Fitting a nanobody to a Deinococcus YlxR domain protein

The site on this Deinococcus YlxR domain-containing protein posed a problem of mixed chemistry. Acidic and basic side chains lay among prolines, alanines and a tryptophan, spread over helices, strands and loops. A binder had to cover the nonpolar surface without stranding the charges around it.

The target sequence was: MPLPTPTHVPERTCVACRRKRPQGELLRLTPQGQGWVVQQRNRTGRGLYVCADSPACWQEKPLRRAFRAQAGVVSALLQTHPTP

The starting nanobody was: QVQLVESGGGLVQPGGSLRLSCAASGFEEESSGTNWYRQVPGQGLEWVTSIRKYDDWVYADSVKGRFTVSRDNPKSTVSLQMNSLKPEDTGVYYCMAFESRGKQRNHWGQGTQVTVSS

This is the structural model for those sequences.
């Protein structure tokens, strides 16, 4: 296999399903104002992670533990952010 | 190359059952999972259920206890057993899968009509 594999990709835990995955397989959410944004570029600061390829993880119920009252807004945000 | 084809839709009376299938082909590697959505008349797409790469089953509350998703064999075929159907389950059902190899492409089937009506 001549292609390089990622050797130093950090793993993070999806807050919805709690599976630990390489960071590239997750969407990163950071607070902005009184809401949340999907931040695809790795910038300073901390974020919460949700599987990028799992619509089940974008539903309101599994998001409630991490986002509480904002789970509905985060769910709507995630469902409008799928990669075409 | 990648193709998803749904089948098994039809007309059924309330309380009845249908079994949908999603046949996948053309993937170079196994996808990360198979997801079922539906387009209910007058509404946008609604997520229904998923079976993920590690046989992790998840259902929307509106279908939990009535629908069961499963793999039919080691081939890339996923089934959706729908029991106790209600008129509000009427819609076009699509399967969707993500490619797992860093390409950020999702693949949709063309859909199969489910009509629940007396």
């Amino acid at each position: 296999m001549p292609l390089p594999t990622p050797t130093h990709v950090p793993e993070r835990t999806c807050v919805a399903c709690r599976r630990k995955r390489p960071q590239g397989e997750l969407l990163r959410l950071t607070p902005q104002g009184q809401g949340w944004v999907v931040q695809q570029r790795n910038r300073t600061g901390r974020g919460l992670y949700v599987c990028a390829d799992s619509p089940a993880c974008w539903q309101e119920k599994p998001l409630r533990r991490a986002f509480r009252a904002q789970a509905g807004v985060v769910s709507a945000l995630l469902q409008t952010h799928p990669t075409p | 190359q990648v193709q998803l084809v749904e089948s098994g839709g039809g007309l059924v009376q309330p309380g009845g059952s249908l079994r949908l299938s999603c046949a996948a082909s053309g993937f170079e590697e196994e996808s990360s999972g198979t997801n079922w959505y539906r387009q209910v008349p007058g509404q946008g797409l609604e997520w229904v259920t998923s079976i993920r790469k590690y046989d992790d089953w998840v259902y929307a509350d509106s279908v939990k206890g009535r629908f069961t998703v499963s793999r039919d064999n080691p081939k890339s075929t996923v089934s959706l057993q729908m029991n106790s159907l209600k008129p509000e389950d009427t819609g076009v059902y699509y399967c969707m899968a993500f490619e797992s190899r860093g390409k950020q492409r999702n693949h949709w089937g063309q859909g199969t009509q489910v009509t629940v009506s007396s």

All structures and binding outcomes here were computed predictions, not measurements. Residues are numbered sequentially along each chain, not by an antibody scheme. In each round a script edited the incumbent, the best nanobody so far.

Round one made the edit Asp56→Arg in CDR2, where the aspartate formed a salt bridge with target Arg19. Engineered into the incumbent, the edit loosened predicted binding and was dropped. The variant could not be placed reliably on the target, but turning an attractive charge pair into a repulsive one was the likely cause.

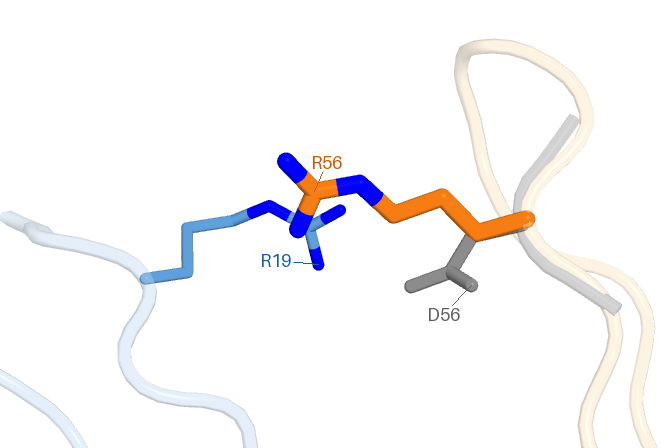
Asp56→Arg near target Arg19, overlaid on the earlier pose, with the old side chain gray, the new one orange and the target blue. Throughout, dashed lines are the polar contacts of just the one model drawn; the text counts only contacts that most of the models share.

Round two combined Ser50→Gly in CDR2 with Phe98→Tyr in CDR3. The serine grazed target Ala56, while the phenylalanine lay against target Asp53, Pro55 and Trp58. All told, the variant was predicted to bind more weakly, and the incumbent stayed. Its placement was uncertain. A hydroxyl might have been awkward in that largely nonpolar patch, or glycine might have loosened CDR2, but the effects could not be separated.

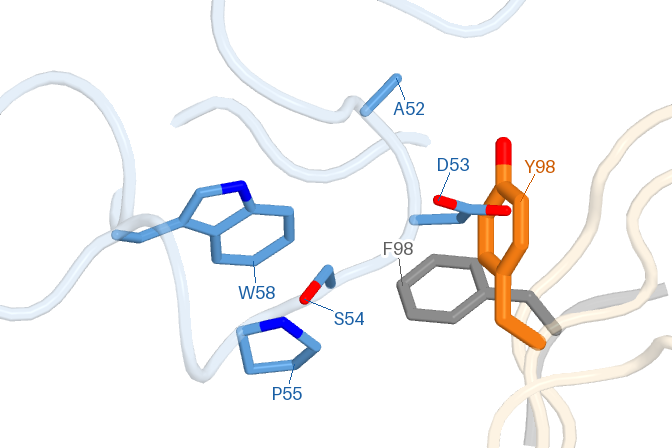
Phe98→Tyr overlaid on the earlier pose, by target Asp53, Pro55 and Trp58.

Round three tried Ser100→Ile at a CDR3 position with no consistent target contact. Predicted affinity stood above the incumbent's, so the edit was kept. The isoleucine only brushed target Asp53, but binder Tyr54 now rested against target Arg21 and hydrogen-bonded to target Glu25. The benefit may therefore have been indirect, through a subtle resettling of the loops.

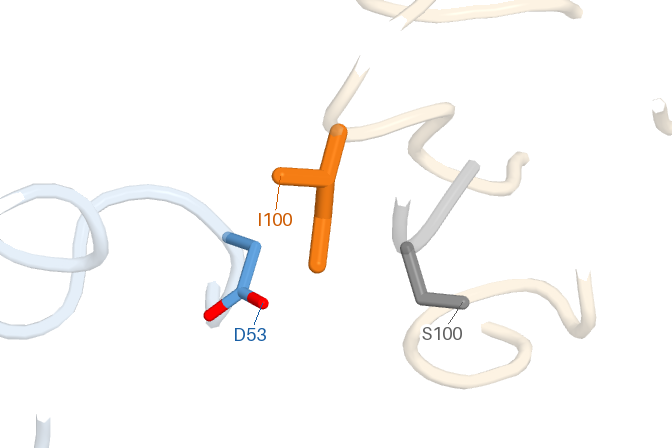
Ser100→Ile beside target Asp53.

Round four tried Phe98→Ile, replacing the ring that met target Asp53, Pro55 and Trp58. The edit was predicted to favor complex formation and was carried forward. Isoleucine kept the same partners, while binder Gln104 gained a hydrogen bond to the backbone of target Ala52 and contact with target Thr83. A smaller nonpolar side chain plausibly covered the patch while letting CDR3 sit closer.

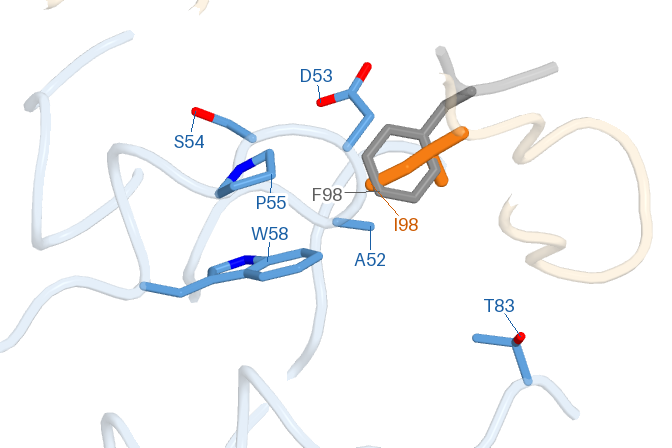
Phe98→Ile among target Ala52, Asp53, Pro55, Trp58 and Thr83.

Round five paired Arg52→Asp in CDR2 with Gln104→Val in CDR3. The arginine touched target Cys17 and hydrogen-bonded to target Ser54, although it sat near the like charge of target Arg19. The glutamine bonded to the backbone of target Ala52 and lay against target Thr83, to which its own backbone also bonded. Together the edits weakened modelled binding, and neither was kept. Binder Asp52 merely skimmed target Arg19, and binder Val104 met target Pro82. Hydrogen bonds were lost at both positions, so either edit could have been responsible.

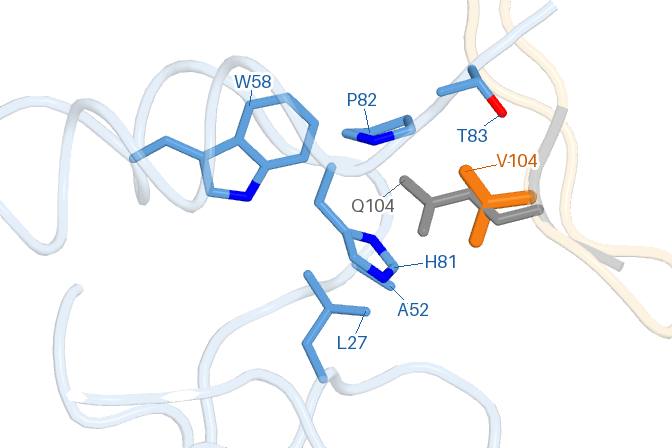
Gln104→Val near target Ala52, Pro82 and Thr83.

Round six tried Ser50→Tyr, where the serine made glancing contact with target Ala56. The variant was predicted to bind far more weakly and was discarded. No dependable arrangement of the complex emerged. The ring probably needed more room than was available beside the target's helix.

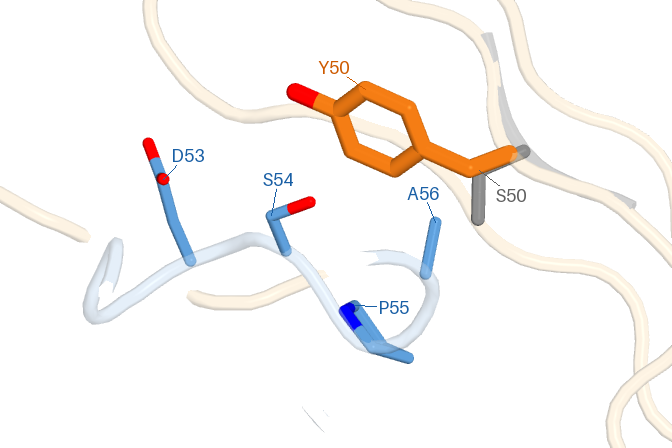
Ser50→Tyr overlaid on the earlier pose, near target Pro55 and Ala56.

Round seven tried Asn106→Tyr in CDR3, where the asparagine just reached target Thr83. Computed affinity rose above the incumbent's, and the variant took its place. The ring settled against target His81 and Pro82, probably supplying a broad face that asparagine lacked. Binder Ser32 gained a hydrogen bond to target Asp53, and binder Tyr94 met target Pro84. Binder Arg105 took over the bond to the backbone of target Ala52 from binder Gln104, which also left target Thr83.

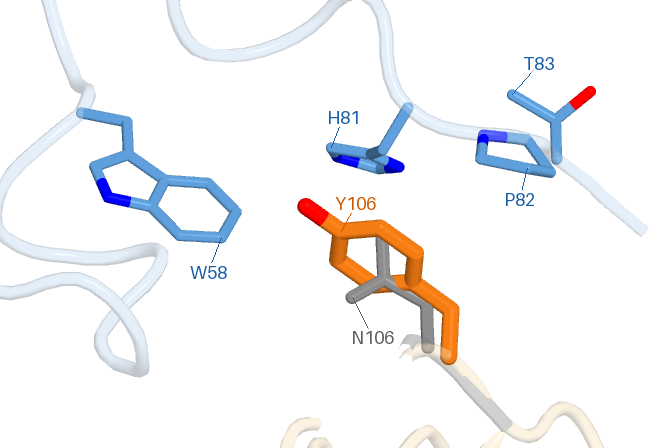
Asn106→Tyr near target Trp58, His81, Pro82 and Thr83.

Round eight applied Asp56→Arg to this incumbent, whose aspartate still paired with target Arg19. The edit was predicted to disfavor complex formation strongly and was dropped. Again the model found no trustworthy placement. The gains in CDR3 apparently could not offset reversing this charge.

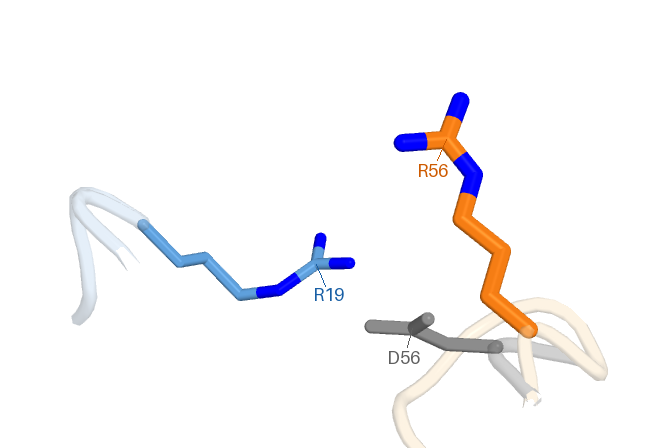
Asp56→Arg overlaid on the earlier pose, near target Arg19.

Round nine tried Arg52→Asp alone, replacing the residue that bonded to target Ser54 and sat near target Arg19. Introduced into the incumbent, it loosened predicted binding greatly and was not kept. The aspartate made only slight contact with target Arg19 and formed no salt bridge. Binder Ser32 lost target Asp53, and binder Trp47 lost target Pro55. The arginine's reach and hydrogen bond seemed to matter more than the nearby like charge.

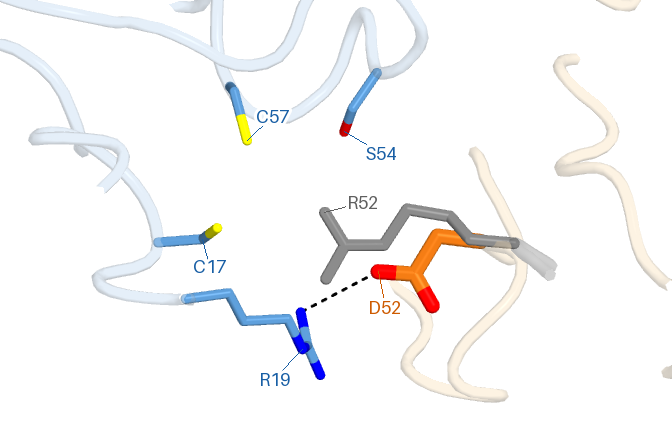
Arg52→Asp among target Cys17, Arg19, Ser54 and Cys57.

Round ten tried Gln104→Ile, the glutamine by then having no lasting target contact. Overall, the variant was expected to bind more weakly, and the incumbent remained. Isoleucine leaned on target Ala52, but binder Arg105 lost its hydrogen bond to that residue's backbone. A branched nonpolar side chain here may have interfered with the loop's polar contacts.

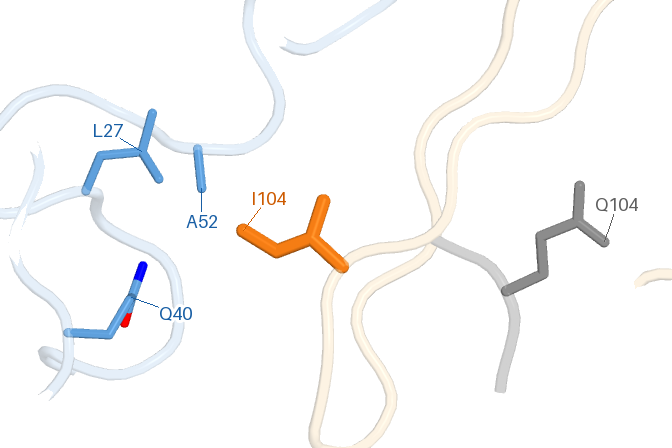
Gln104→Ile near target Leu27, Gln40 and Ala52, with the old binder overlaid on the new pose.

Round eleven tried Tyr106→Val, replacing the ring that lay on target His81 and Pro82. Predicted affinity fell far below the incumbent's, so the tyrosine stayed. Valine held no regular contact and the nanobody shifted, separating binder Ser32 from target Asp53 and binder Trp47 from target Pro55. Being nonpolar was apparently not enough without the ring's reach.

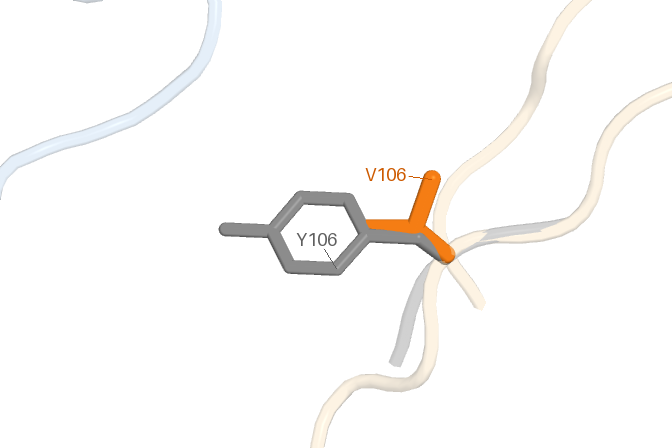
Tyr106→Val, with the old binder overlaid on the new pose and no target residue close enough to draw.

Round twelve combined Asp56→Arg with Val58→His in CDR2. The aspartate paired with target Arg19, and the valine rested on target Ala56. The pair was predicted to disfavor complex formation heavily and was set aside. The modelled complex was too uncertain to read. Since the charge reversal had already been costly alone, little could be inferred about the histidine.

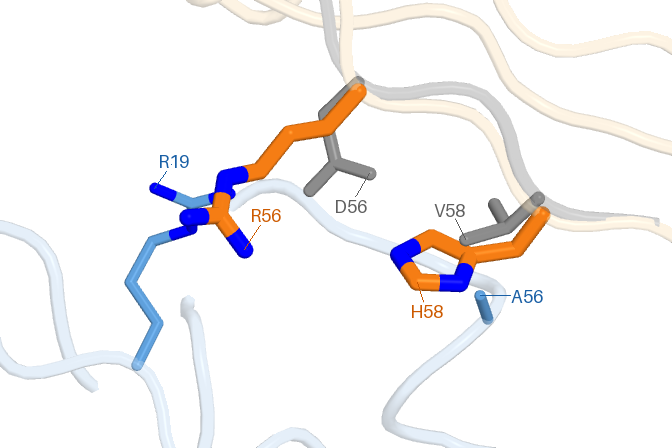
Asp56→Arg and Val58→His overlaid on the earlier pose, near target Arg19 and Ala56.

Round thirteen combined Ile98→Asn with Tyr106→Pro. The isoleucine covered target Asp53, Pro55 and Trp58, and the tyrosine covered target His81 and Pro82. Built into the incumbent, the edits sharply loosened predicted binding and were discarded. No credible pose resulted. Both removed nonpolar surface, and proline may also have distorted CDR3, but their shares were unknown.

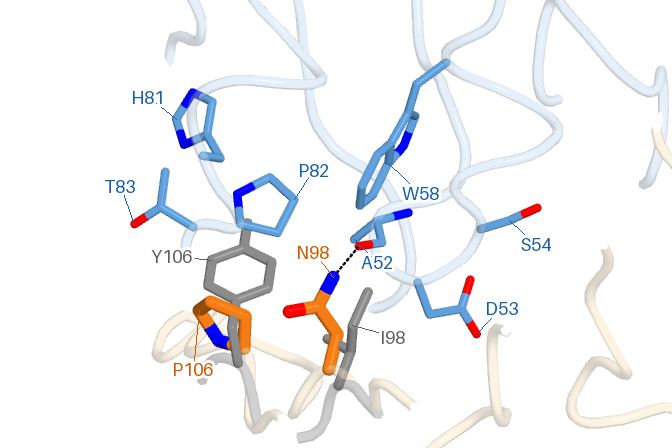
Ile98→Asn and Tyr106→Pro near target Asp53, Trp58, His81 and Pro82.

Round fourteen paired Arg52→Trp with Tyr106→Asn, replacing the binder's partners for target Ser54 and for target His81 and Pro82, respectively. On balance, the variant was predicted to bind much more weakly and was dropped. Tryptophan lay against target Arg21, Asp53 and Ser54 without the old hydrogen bond, and asparagine found no stable partner. Binder Trp47, Tyr94 and Arg105 lost their holds on target Pro55, Pro84 and Ala52, while binder Lys64 approached the like charge of target Lys61. Either edit could have contributed.

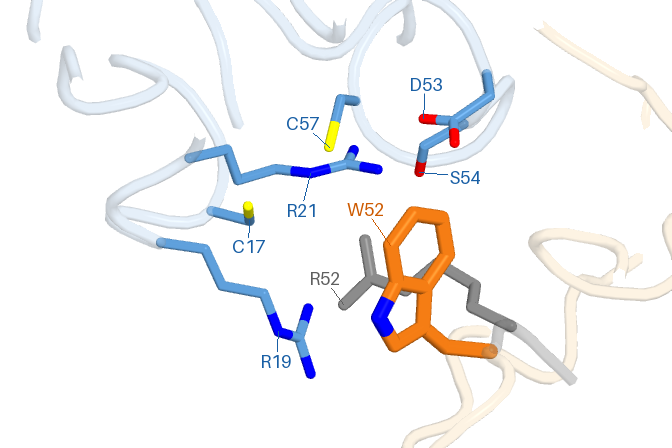
Arg52→Trp near target Arg19, Arg21, Asp53 and Ser54.

Round fifteen combined Ser32→Gly in CDR1 with Tyr106→Phe. The serine touched and hydrogen-bonded to target Asp53, and the tyrosine lay on target His81 and Pro82. Modelled affinity stood above the incumbent's, and both edits were carried forward. Glycine only grazed target Asp53, while phenylalanine kept the tyrosine's partners and added target Trp58. The ring may have seated better without its hydroxyl, although neither edit was tested alone.

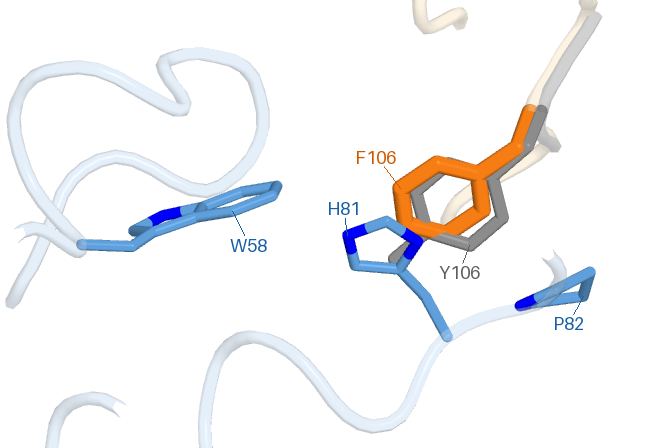
Tyr106→Phe beside target Trp58, His81 and Pro82.

Round sixteen tried Lys53→Gln in CDR2. The lysine formed salt bridges with target Glu25 and Asp53, close to the like charge of target Arg21. The edit was predicted to disfavor complex formation and was not kept. Glutamine just brushed target Arg19, and binder Tyr54 lost its contacts with target Arg19 and Arg21. The positive charge had probably anchored this stretch of the loop.

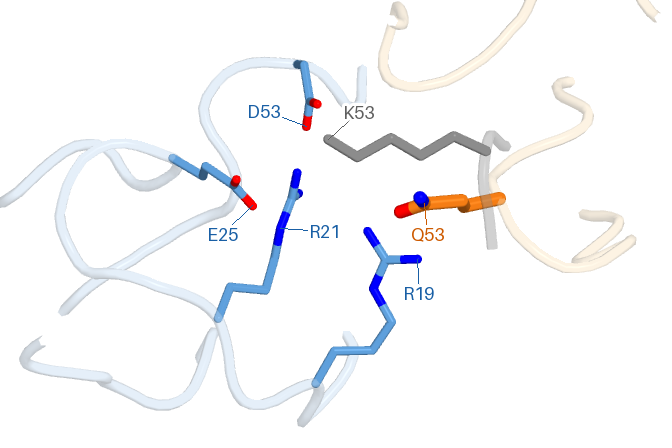
Lys53→Gln among target Arg19, Arg21, Glu25 and Asp53.

The best design was the one from round fifteen, carrying Ser32→Gly, Phe98→Ile, Ser100→Ile and Asn106→Phe relative to the start. It was predicted to bind far better than the starting nanobody, with a confidently modelled interface.

Its sequence was: QVQLVESGGGLVQPGGSLRLSCAASGFEEESGGTNWYRQVPGQGLEWVTSIRKYDDWVYADSVKGRFTVSRDNPKSTVSLQMNSLKPEDTGVYYCMAIEIRGKQRFHWGQGTQVTVSS

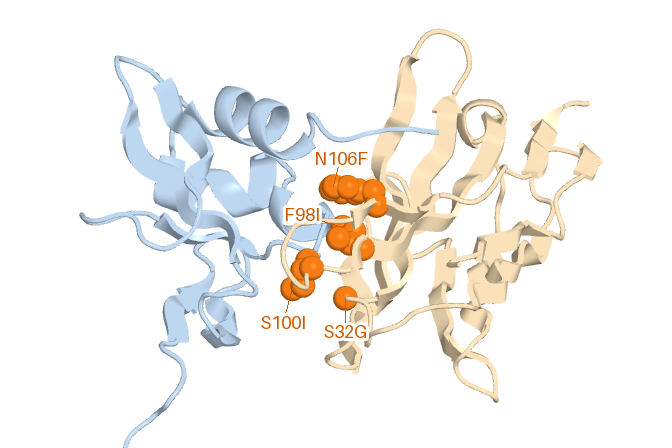
The final complex, with the target pale blue, the binder pale orange and the side chains that differ from the start as orange spheres.

For this target, the predictions favored nonpolar side chains in CDR3: binder Ile98 over target Pro55 and Trp58, Ile100 beside target Glu25, Ala52 and Asp53, and an aromatic ring at binder position 106 against target His81 and Pro82. The framework, left unedited, extended this cover, with binder Tyr37 and Trp47 on target Pro55 and binder Leu45, Tyr94 and Trp108 along target Thr83 and Pro84.

In CDR2 they favored keeping the polar pairings: binder Asp56 with target Arg19, Lys53 with target Glu25 and Asp53, and Arg52 with target Ser54, alongside binder Tyr54 bonding to target Arg21 and Glu25. On the binder, they argued against a positive charge at position 56, a bulky ring at 50, a short side chain at 106, and trading Gln104 for a branched nonpolar residue. They also disfavored removing Arg52 or Lys53 merely because a like charge lay nearby.